Interviewer: The target is a Rha family transcriptional regulator from Alteromonas, and the chain shown may be only one domain of it. The binder is an 86-residue minibinder. Here are both sequences.
Target: MKTKKCSIELKNLHKLDDAMREFSRSARLDLEAPRIGTTANVLRNKLNPDQEFHKLSLLETVNLSANTGDMSLFHAALSMLGYDCHKVNDGPSAEQLISQVLHSASASGKVTALFDQANEDQHIDEDERNSLIKATEEAIQKLQSLRSSLFKKELA
Starting design: GDDDDDEDEERFLEFLRENADDDEDFFKKLKGYIKDLFTEAIAFLSDLLEVLLEGEFNEETREEFMRDFDRYMDRAMSLLRFLRRR

This is the structural model for those sequences.
């Protein structure tokens, strides 16, 4: 950012504390704590907002969220900042991409077919020119959609 | 980045018009150019289809296909802009 930064005013100051208490109550801490390299007692203390000497790190919060599938800690933290979070789309399947490739090839082939038809009298009239423009636009739109889908494709 | 490439493509299309013997010759040359452009697109799509069907699409191949897409899209948009000027 080339301009000056402004501070963000916090909102809903109790939301994270409440989310930490609920997470501690509802999650199986005996199962989750070893998965992030700690003990249930230490994790319980880290999730206790009244505890001054135990704090949950950002990385621990990411790992807890990933392991449980529970985004409540991040929703609460972001809500305090006036933000929200949503799951990003996984992108198209391989089958959807294959269909888009075939449709793009068909649209591209239609451009050449229409141009061959227009060439039969060795003249392009206004209707034929407009048809070629429309076919070219359609082919470009299919290719643009395919490009966007390829960019979004999740890779294993 | 590709502003010079777009200008070169449009100048080439104008060159075809200026160097045609008559309208029939211009149309024949333009037909060849359009056919070549979209035949190249179909060949590119065939290669992409093969990679997708074999399960070989990875980050390196994605980057290669995306560069090819950008090159082709710039050429096709230049052609469309040329056709619309008439």
């Amino acid at each position: 950012m080339k301009t000056k930064k402004c501070s963000i005013e916090l909102k809903n100051l109790h939301k994270l504390d409440d989310a930490m208490r609920e997470f501690s109550r509802s999650a199986r801490l005996d199962l989750e704590a070893p998965r992030i390299g700690t003990t249930a007692n230490v994790l319980r203390n880290k999730l206790n907002p009244d505890q001054e000497f135990h704090k949950l790190s950002l990385l621990e919060t990411v790992n807890l969220s990933a392991n449980t599938g529970d985004m409540s800690l991040f929703h609460a933290a972001l809500s305090m900042l006036g933000y929200d979070c949503h799951k990003v789309n996984d992108g198209p399947s391989a089958e959807q991409l294959i269909s888009q490739v075939l449709h793009s090839a068909s649209a591209s082939g239609k451009v050449t077919a229409l141009f061959d038809q227009a060439n039969e009298d060795q003249h392009i009239d206004e209707d034929e020119r407009n048809s070629l423009i429309k076919a070219t636009e359609e082919a470009i739109q299919k290719l643009q959609s395919l490009r966007s889908s390829l960019f979004k494709k999740e890779l294993a | 980045g590709d502003d010079d490439d777009d200008e070169d493509e449009e100048r080439f299309l104008e060159f075809l018009r200026e160097n045609a013997d008559d309208d029939e010759d211009f149309f024949k040359k333009l037909k060849g150019y359009i056919k070549d452009l979209f035949t190249e697109a179909i060949a590119f799509l065939s290669d992409l289809l093969e990679v997708l069907l074999e399960g070989e699409f990875n980050e390196e191949t994605r980057e290669e296909f995306m560069r090819d897409f950008d090159r082709y899209m710039d050429r096709a948009m230049s052609l469309l802009r040329f056709l619309r000027r008439r």

Interviewer: What does the site on the target look like?

Designer: It is mostly helical and largely greasy. One stretch of the target runs from A94 to T112, with F115 and D116 just beyond; another runs from R129 to K152, followed by a short tail around L155. Charged residues such as D116, E137 and R147 dot the surface. Two binder helices cover it. Helix 2 sets L45 and L48 against target V101 and F38 against target S108 and V111. Helix 3 sets F69 against target L143 and L150, while D70 and R84 form salt bridges with target R147 and E137. All of this, structures and binding outcomes alike, comes from computer prediction, not from measurement.

Interviewer: Start with helix 2 of the binder: I42M+L49R. How does that design do?

Designer: It falls far behind the baseline in the prediction, so the starting design stays. Before the change, binder I42 packs on target S108, and L49 on target I98, V101 and L102. Afterwards neither new side chain is placed with confidence. Arginine's charge probably sits badly among those greasy residues, though the pair doesn't separate the two changes.

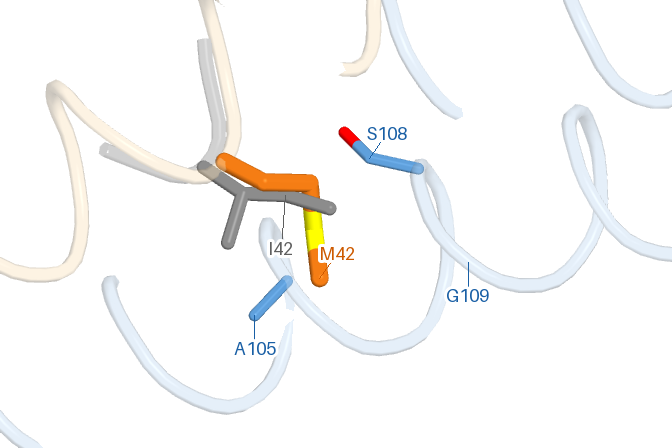
Close-up of I42M, with the old side chain gray, the new one orange and target residues A105, S108 and G109 blue. Here and below, any dashes link polar atoms that lie close in one sampled model; a bond that most other predictions lack is treated as absent in the text.

Interviewer: Next is L45P+L49E, on the same helix.

Designer: This design is expected to reduce affinity, and the baseline holds. Binder L45 touches target V101, S104, A105 and L143; P45 keeps only V101. E49 keeps only I98. Binder R62 also loses its H-bonds to the backbone of target L150 and K153. Proline tends to disrupt a helix, and glutamate brings charge to a greasy patch, so either could contribute.

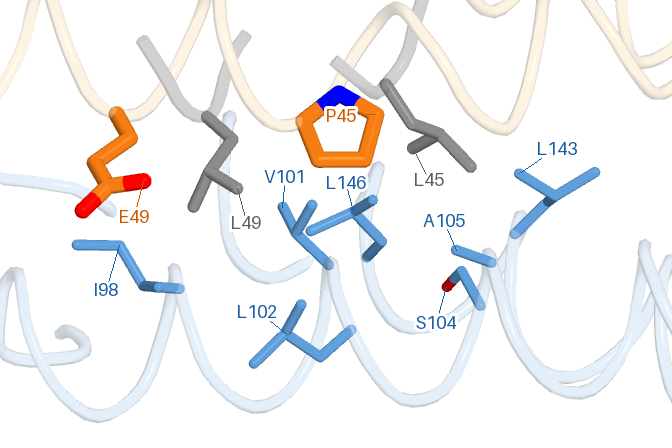
Close-up of L45P and L49E beside target residues I98, V101, L102, S104, A105, L143 and L146.

Interviewer: K31L+R62N touches both helices. What happens?

Designer: The modelled interaction is about as strong as before, and the baseline stays. L31 still packs on target F115, as K31 does. At 62, on helix 3, arginine's H-bonds to the backbone of target L150, F151 and K153 vanish, and N62 only grazes target E154. Binder F57 and E59 also let go of target L155. The contacts don't show what makes up for these losses.

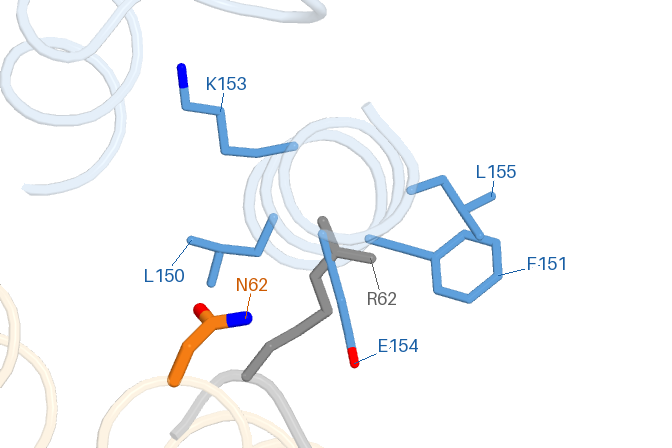
Close-up of R62N near target residues L150, F151, K153, E154 and L155.

Interviewer: And R85D, near the binder's C-terminal end?

Designer: No real difference is predicted, so the baseline is unchanged. R85 lies in a loop with no steady target contact, and D85 has none either. Reversing a charge probably matters little when the side chain isn't engaged.

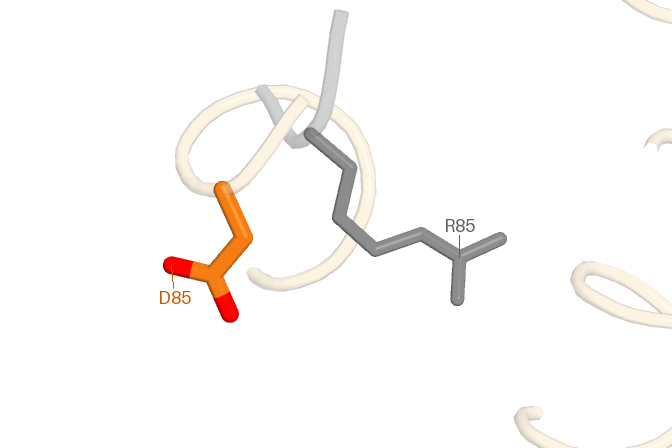
Close-up of R85D, where no target residue is close enough to be drawn.

Interviewer: M73F puts an aromatic ring on helix 3. Does it matter?

Designer: The design ends up level with the baseline, which remains in place. Binder M73 packs on target L143 and Q144; F73 keeps Q144 and exchanges L143 for I140. One greasy contact replaces another, which may be why little changes.

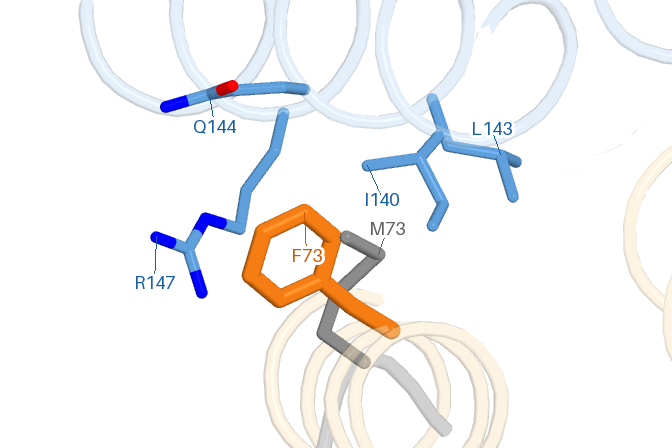
Close-up of M73F with target residues I140, L143, Q144 and R147.

Interviewer: E59N removes a charge at the start of helix 3.

Designer: Its predicted affinity is about the same, and the baseline stands. Both E59 and N59 pack on target L155, a greasy residue in the tail. That contact apparently doesn't depend on the glutamate's charge.

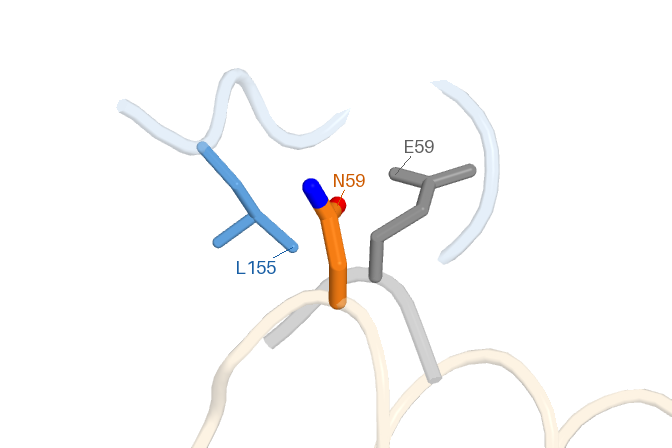
Close-up of E59N next to target residue L155.

Interviewer: What about I42Q, a polar side chain in the middle of helix 2?

Designer: It neither gains nor loses in the prediction, so the baseline carries on. Q42 still packs on target S108, as I42 does. Serine is small and polar, so a neutral polar partner is plausible there. Elsewhere, binder R86 comes near target R129, a pairing of like charges.

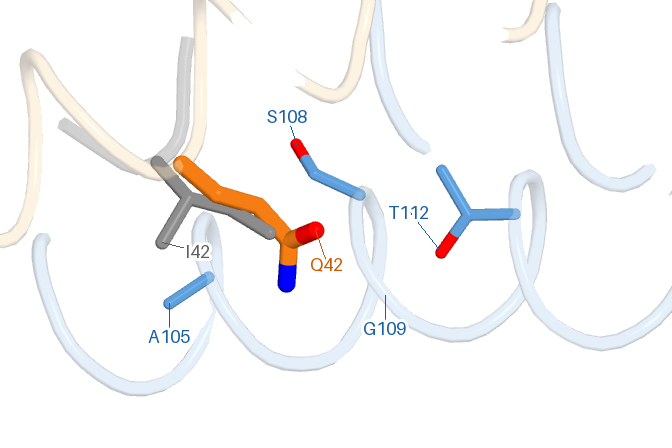
Close-up of I42Q with target residues A105, S108, G109 and T112.

Interviewer: M66L+L83E changes two greasy positions on helix 3.

Designer: This design also matches the baseline, which is kept. L66 holds on to target L150 and F151 but loses M66's contact with R147. Binder L83 packs on target I133, whereas E83 hardly reaches it. I would expect a charge beside isoleucine to cost something, yet no cost appears, and the contacts don't say why.

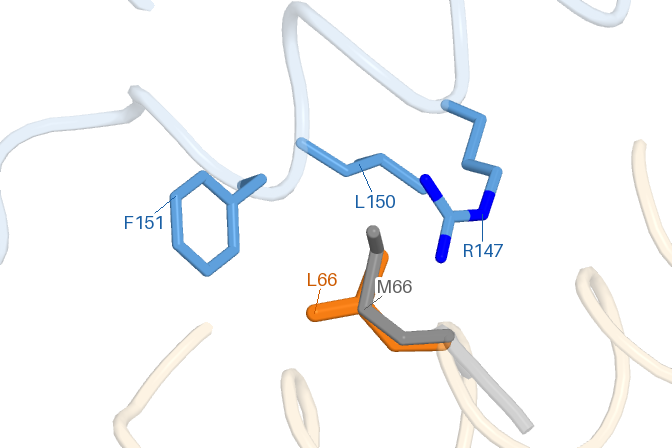
Close-up of M66L around target residues R147, L150 and F151.

Interviewer: I42K+R62F puts a charge at one position and takes one away at the other.

Designer: The modelled interaction gets weaker, and the baseline stays put. K42 still packs on target S108. F62 packs on target L150, F151 and E154 but gives up arginine's backbone H-bonds, and binder F57 and E59 lose target L155. Lysine's charge is one possible cost, since neutral Q42 holds level, but the pair leaves that open.

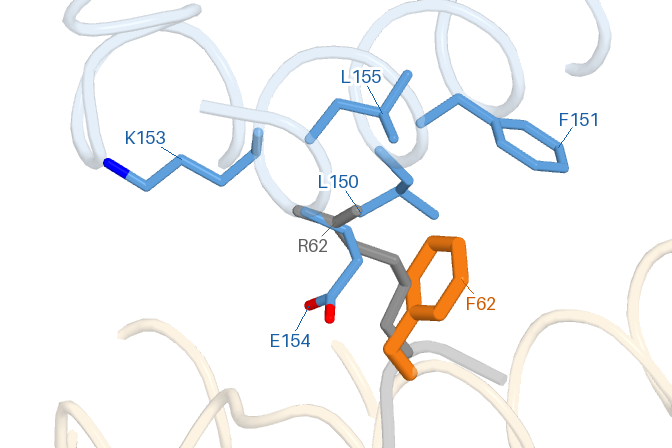
Close-up of R62F by target residues L150, F151, K153, E154 and L155.

Interviewer: Back to position 49, now with L49A alone.

Designer: This one is expected to enhance affinity and becomes the new baseline, so A49 is carried forward. L49 packs on target I98, V101 and L102, while A49 barely meets I98 and V101. Binder L48 gains target L146, M73 gains target R147, and F57 gains a backbone-to-backbone H-bond with target A156. The small side chain may relieve crowding between the helices.

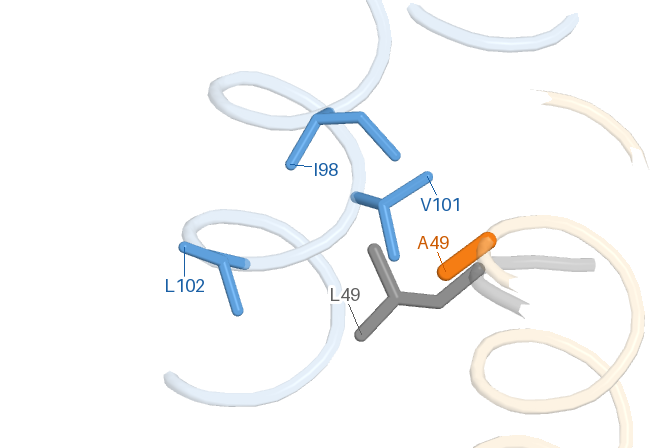
Close-up of L49A facing target residues I98, V101 and L102.

Interviewer: With A49 in place, take I34T+F38M on helix 2.

Designer: The design comes out behind the baseline in the prediction and isn't kept. T34 still packs on target F115, as I34 does, and M38 still packs on target S108 and V111, as F38 does. What disappears lies elsewhere: M73's contact with target R147 and the H-bond from R84's backbone to R129. Those contacts alone don't settle which change is to blame.

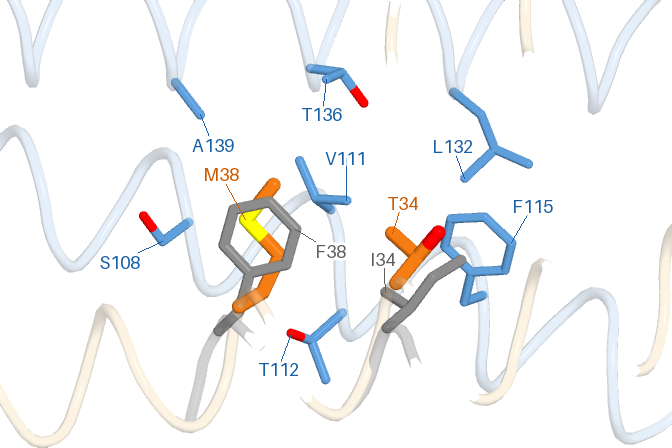
Close-up of I34T and F38M among target residues S108, V111, T112, F115, L132, T136 and A139.

Interviewer: F38V+R85G shrinks two side chains.

Designer: Affinity is expected to drop, so the A49 design remains the baseline. V38 keeps target S108 but loses V111, and binder I42 lets go of S108. G85 grazes target R129 just as R85 does. Valine is probably too small to fill the space the phenylalanine occupies, though the two changes come together.

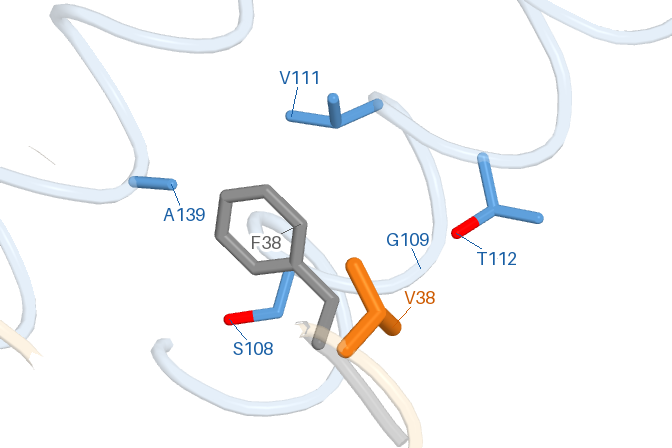
Close-up of F38V near target residues S108, G109, V111, T112 and A139.

Interviewer: K28R+D68A, one position on each helix?

Designer: It trails the baseline in the prediction, and the baseline is retained. None of these side chains, old or new, has a steady target contact. F57's backbone bond with target A156 and M73's contact with target R147 are lost, but nothing in the contacts links those losses to the changes.

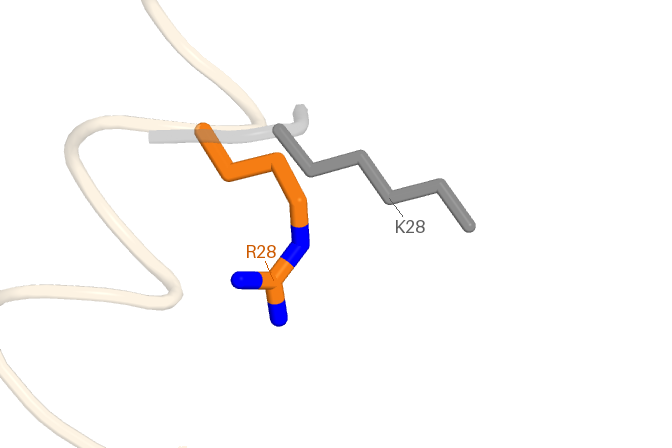
Close-up of K28R, with no target residue close enough to be drawn.

Interviewer: I34V+L80S trims one greasy side chain and makes another polar.

Designer: The two designs are predicted to bind about equally well, and the baseline doesn't move. V34 keeps target F115. Binder L80 packs on target I133, T136, E137 and I140; S80 has an H-bond to E137 instead. That bond may partly offset the lost greasy contact.

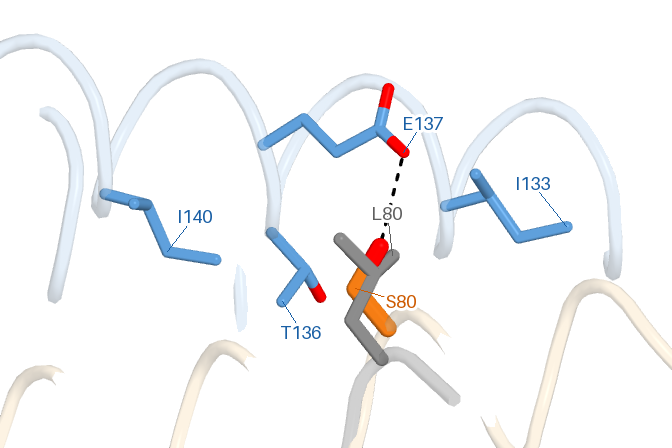
Close-up of L80S with target residues I133, T136, E137 and I140.

Interviewer: Now F38M by itself.

Designer: The modelled interaction gets much weaker, and the baseline stands. M38 still packs on target S108 and V111, and binder K35 even gains a salt bridge with target D116. L48 loses target L146, however, and M73 swaps R147 for I140. Methionine lacks the broad, flat ring of phenylalanine, which may fill this spot better.

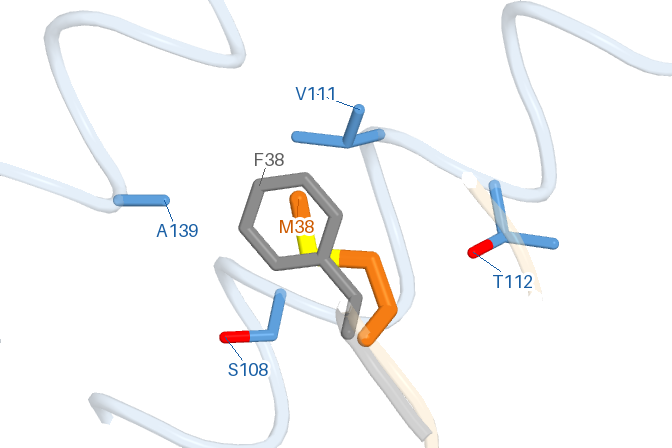
Close-up of F38M beside target residues S108, V111, T112 and A139.

Interviewer: M66L+L79Y, both on helix 3?

Designer: It comes out ahead in the prediction, so L66 and Y79 join A49 in the new baseline. L66 keeps all of M66's contacts: target R147, L150 and F151. L79 barely touches target T136, and Y79 has no steady contact. Binder K35 gains a salt bridge with target D116, and F38 gains T136, while F57 loses its bond with A156. The contacts don't say which change helps.

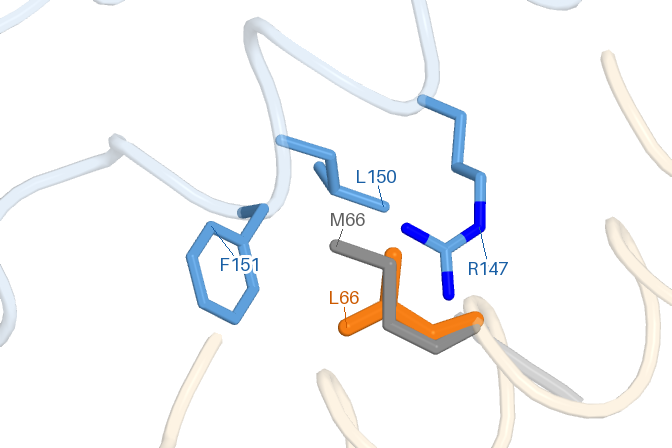
Close-up of M66L packed near target residues R147, L150 and F151.

Interviewer: On that baseline, M73I+L83F.

Designer: The modelled interaction gets stronger, and I73 and F83 are carried forward. I73 keeps the contacts of M73 with target L143, Q144 and R147. F83 keeps those of L83 with target R129, L132 and I133, including a backbone H-bond to R129, and adds F115. The larger aromatic side chain probably covers more greasy surface, but I73 came with it, so the credit is shared.

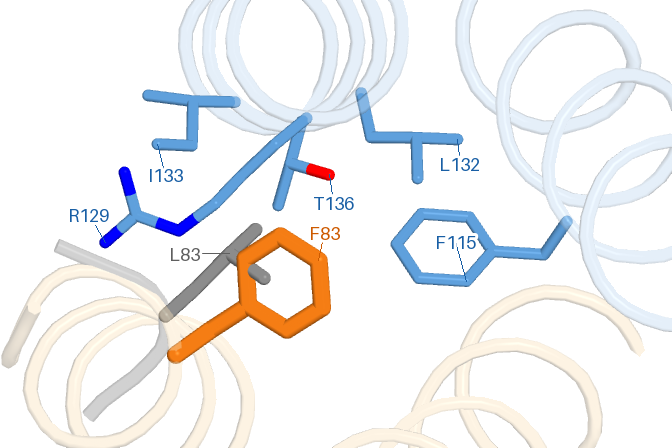
Close-up of L83F amid target residues F115, R129, L132, I133 and T136.

Interviewer: And F38M on this newer baseline?

Designer: Predicted affinity goes down, and the baseline is kept. F38 packs on target S108, V111, T136 and A139; M38 loses T136, and binder K35 no longer packs on D116. As before, methionine seems a poorer filler than the aromatic ring.

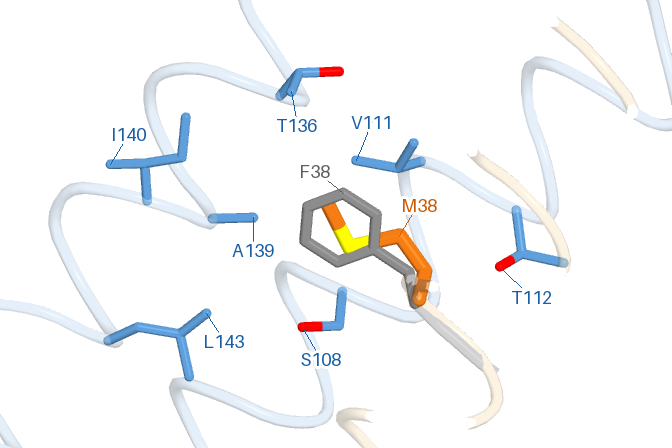
Close-up of F38M with target residues S108, V111, T112, T136, A139, I140 and L143.

Interviewer: So which design is the best overall?

Designer: The one carrying L49A, M66L, L79Y, M73I and L83F. It is predicted to bind far better than the starting design.
Final design: GDDDDDEDEERFLEFLRENADDDEDFFKKLKGYIKDLFTEAIAFLSDLAEVLLEGEFNEETREEFLRDFDRYIDRAMSYLRFFRRR

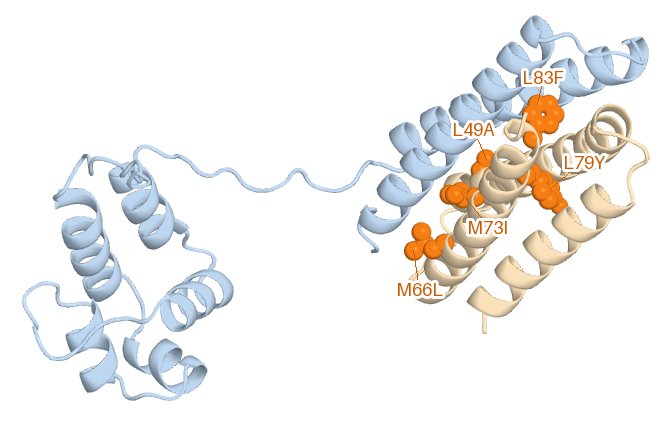
The whole final complex, target pale blue and binder pale orange, with the side chains that differ from the start as orange spheres.

Interviewer: What does this target want from a binder?

Designer: The predictions favor two helices with greasy faces and a few well-placed charges. On helix 2, F38 is the clearest case: methionine lowers the prediction alone on two baselines, and valine does so in a pair, so keep the aromatic ring. Position 49 favors small alanine; arginine and glutamate there appear only in losing pairs, so charge is best avoided. L45 should stay greasy and helix-friendly, with proline a likely risk. L48, L52 and L53 also meet greasy target residues but are never varied.

On helix 3, a greasy residue suits 66 and 73, where several shapes are tolerated, and F83 looks promising beside target F115, L132 and I133. F69 packs on target L143 and L150, though no replacement is tried. For charge, K35 faces target D116, D70 faces R147 and R84 faces E137; these pairings make chemical sense but aren't tested directly.

Some positions are forgiving: E59 accepts asparagine, and I42 accepts glutamine. R62 makes backbone H-bonds, yet asparagine holds level in a pair, so they may not be essential. Finally, a missing contact doesn't make a position free to change, as K28R+D68A shows.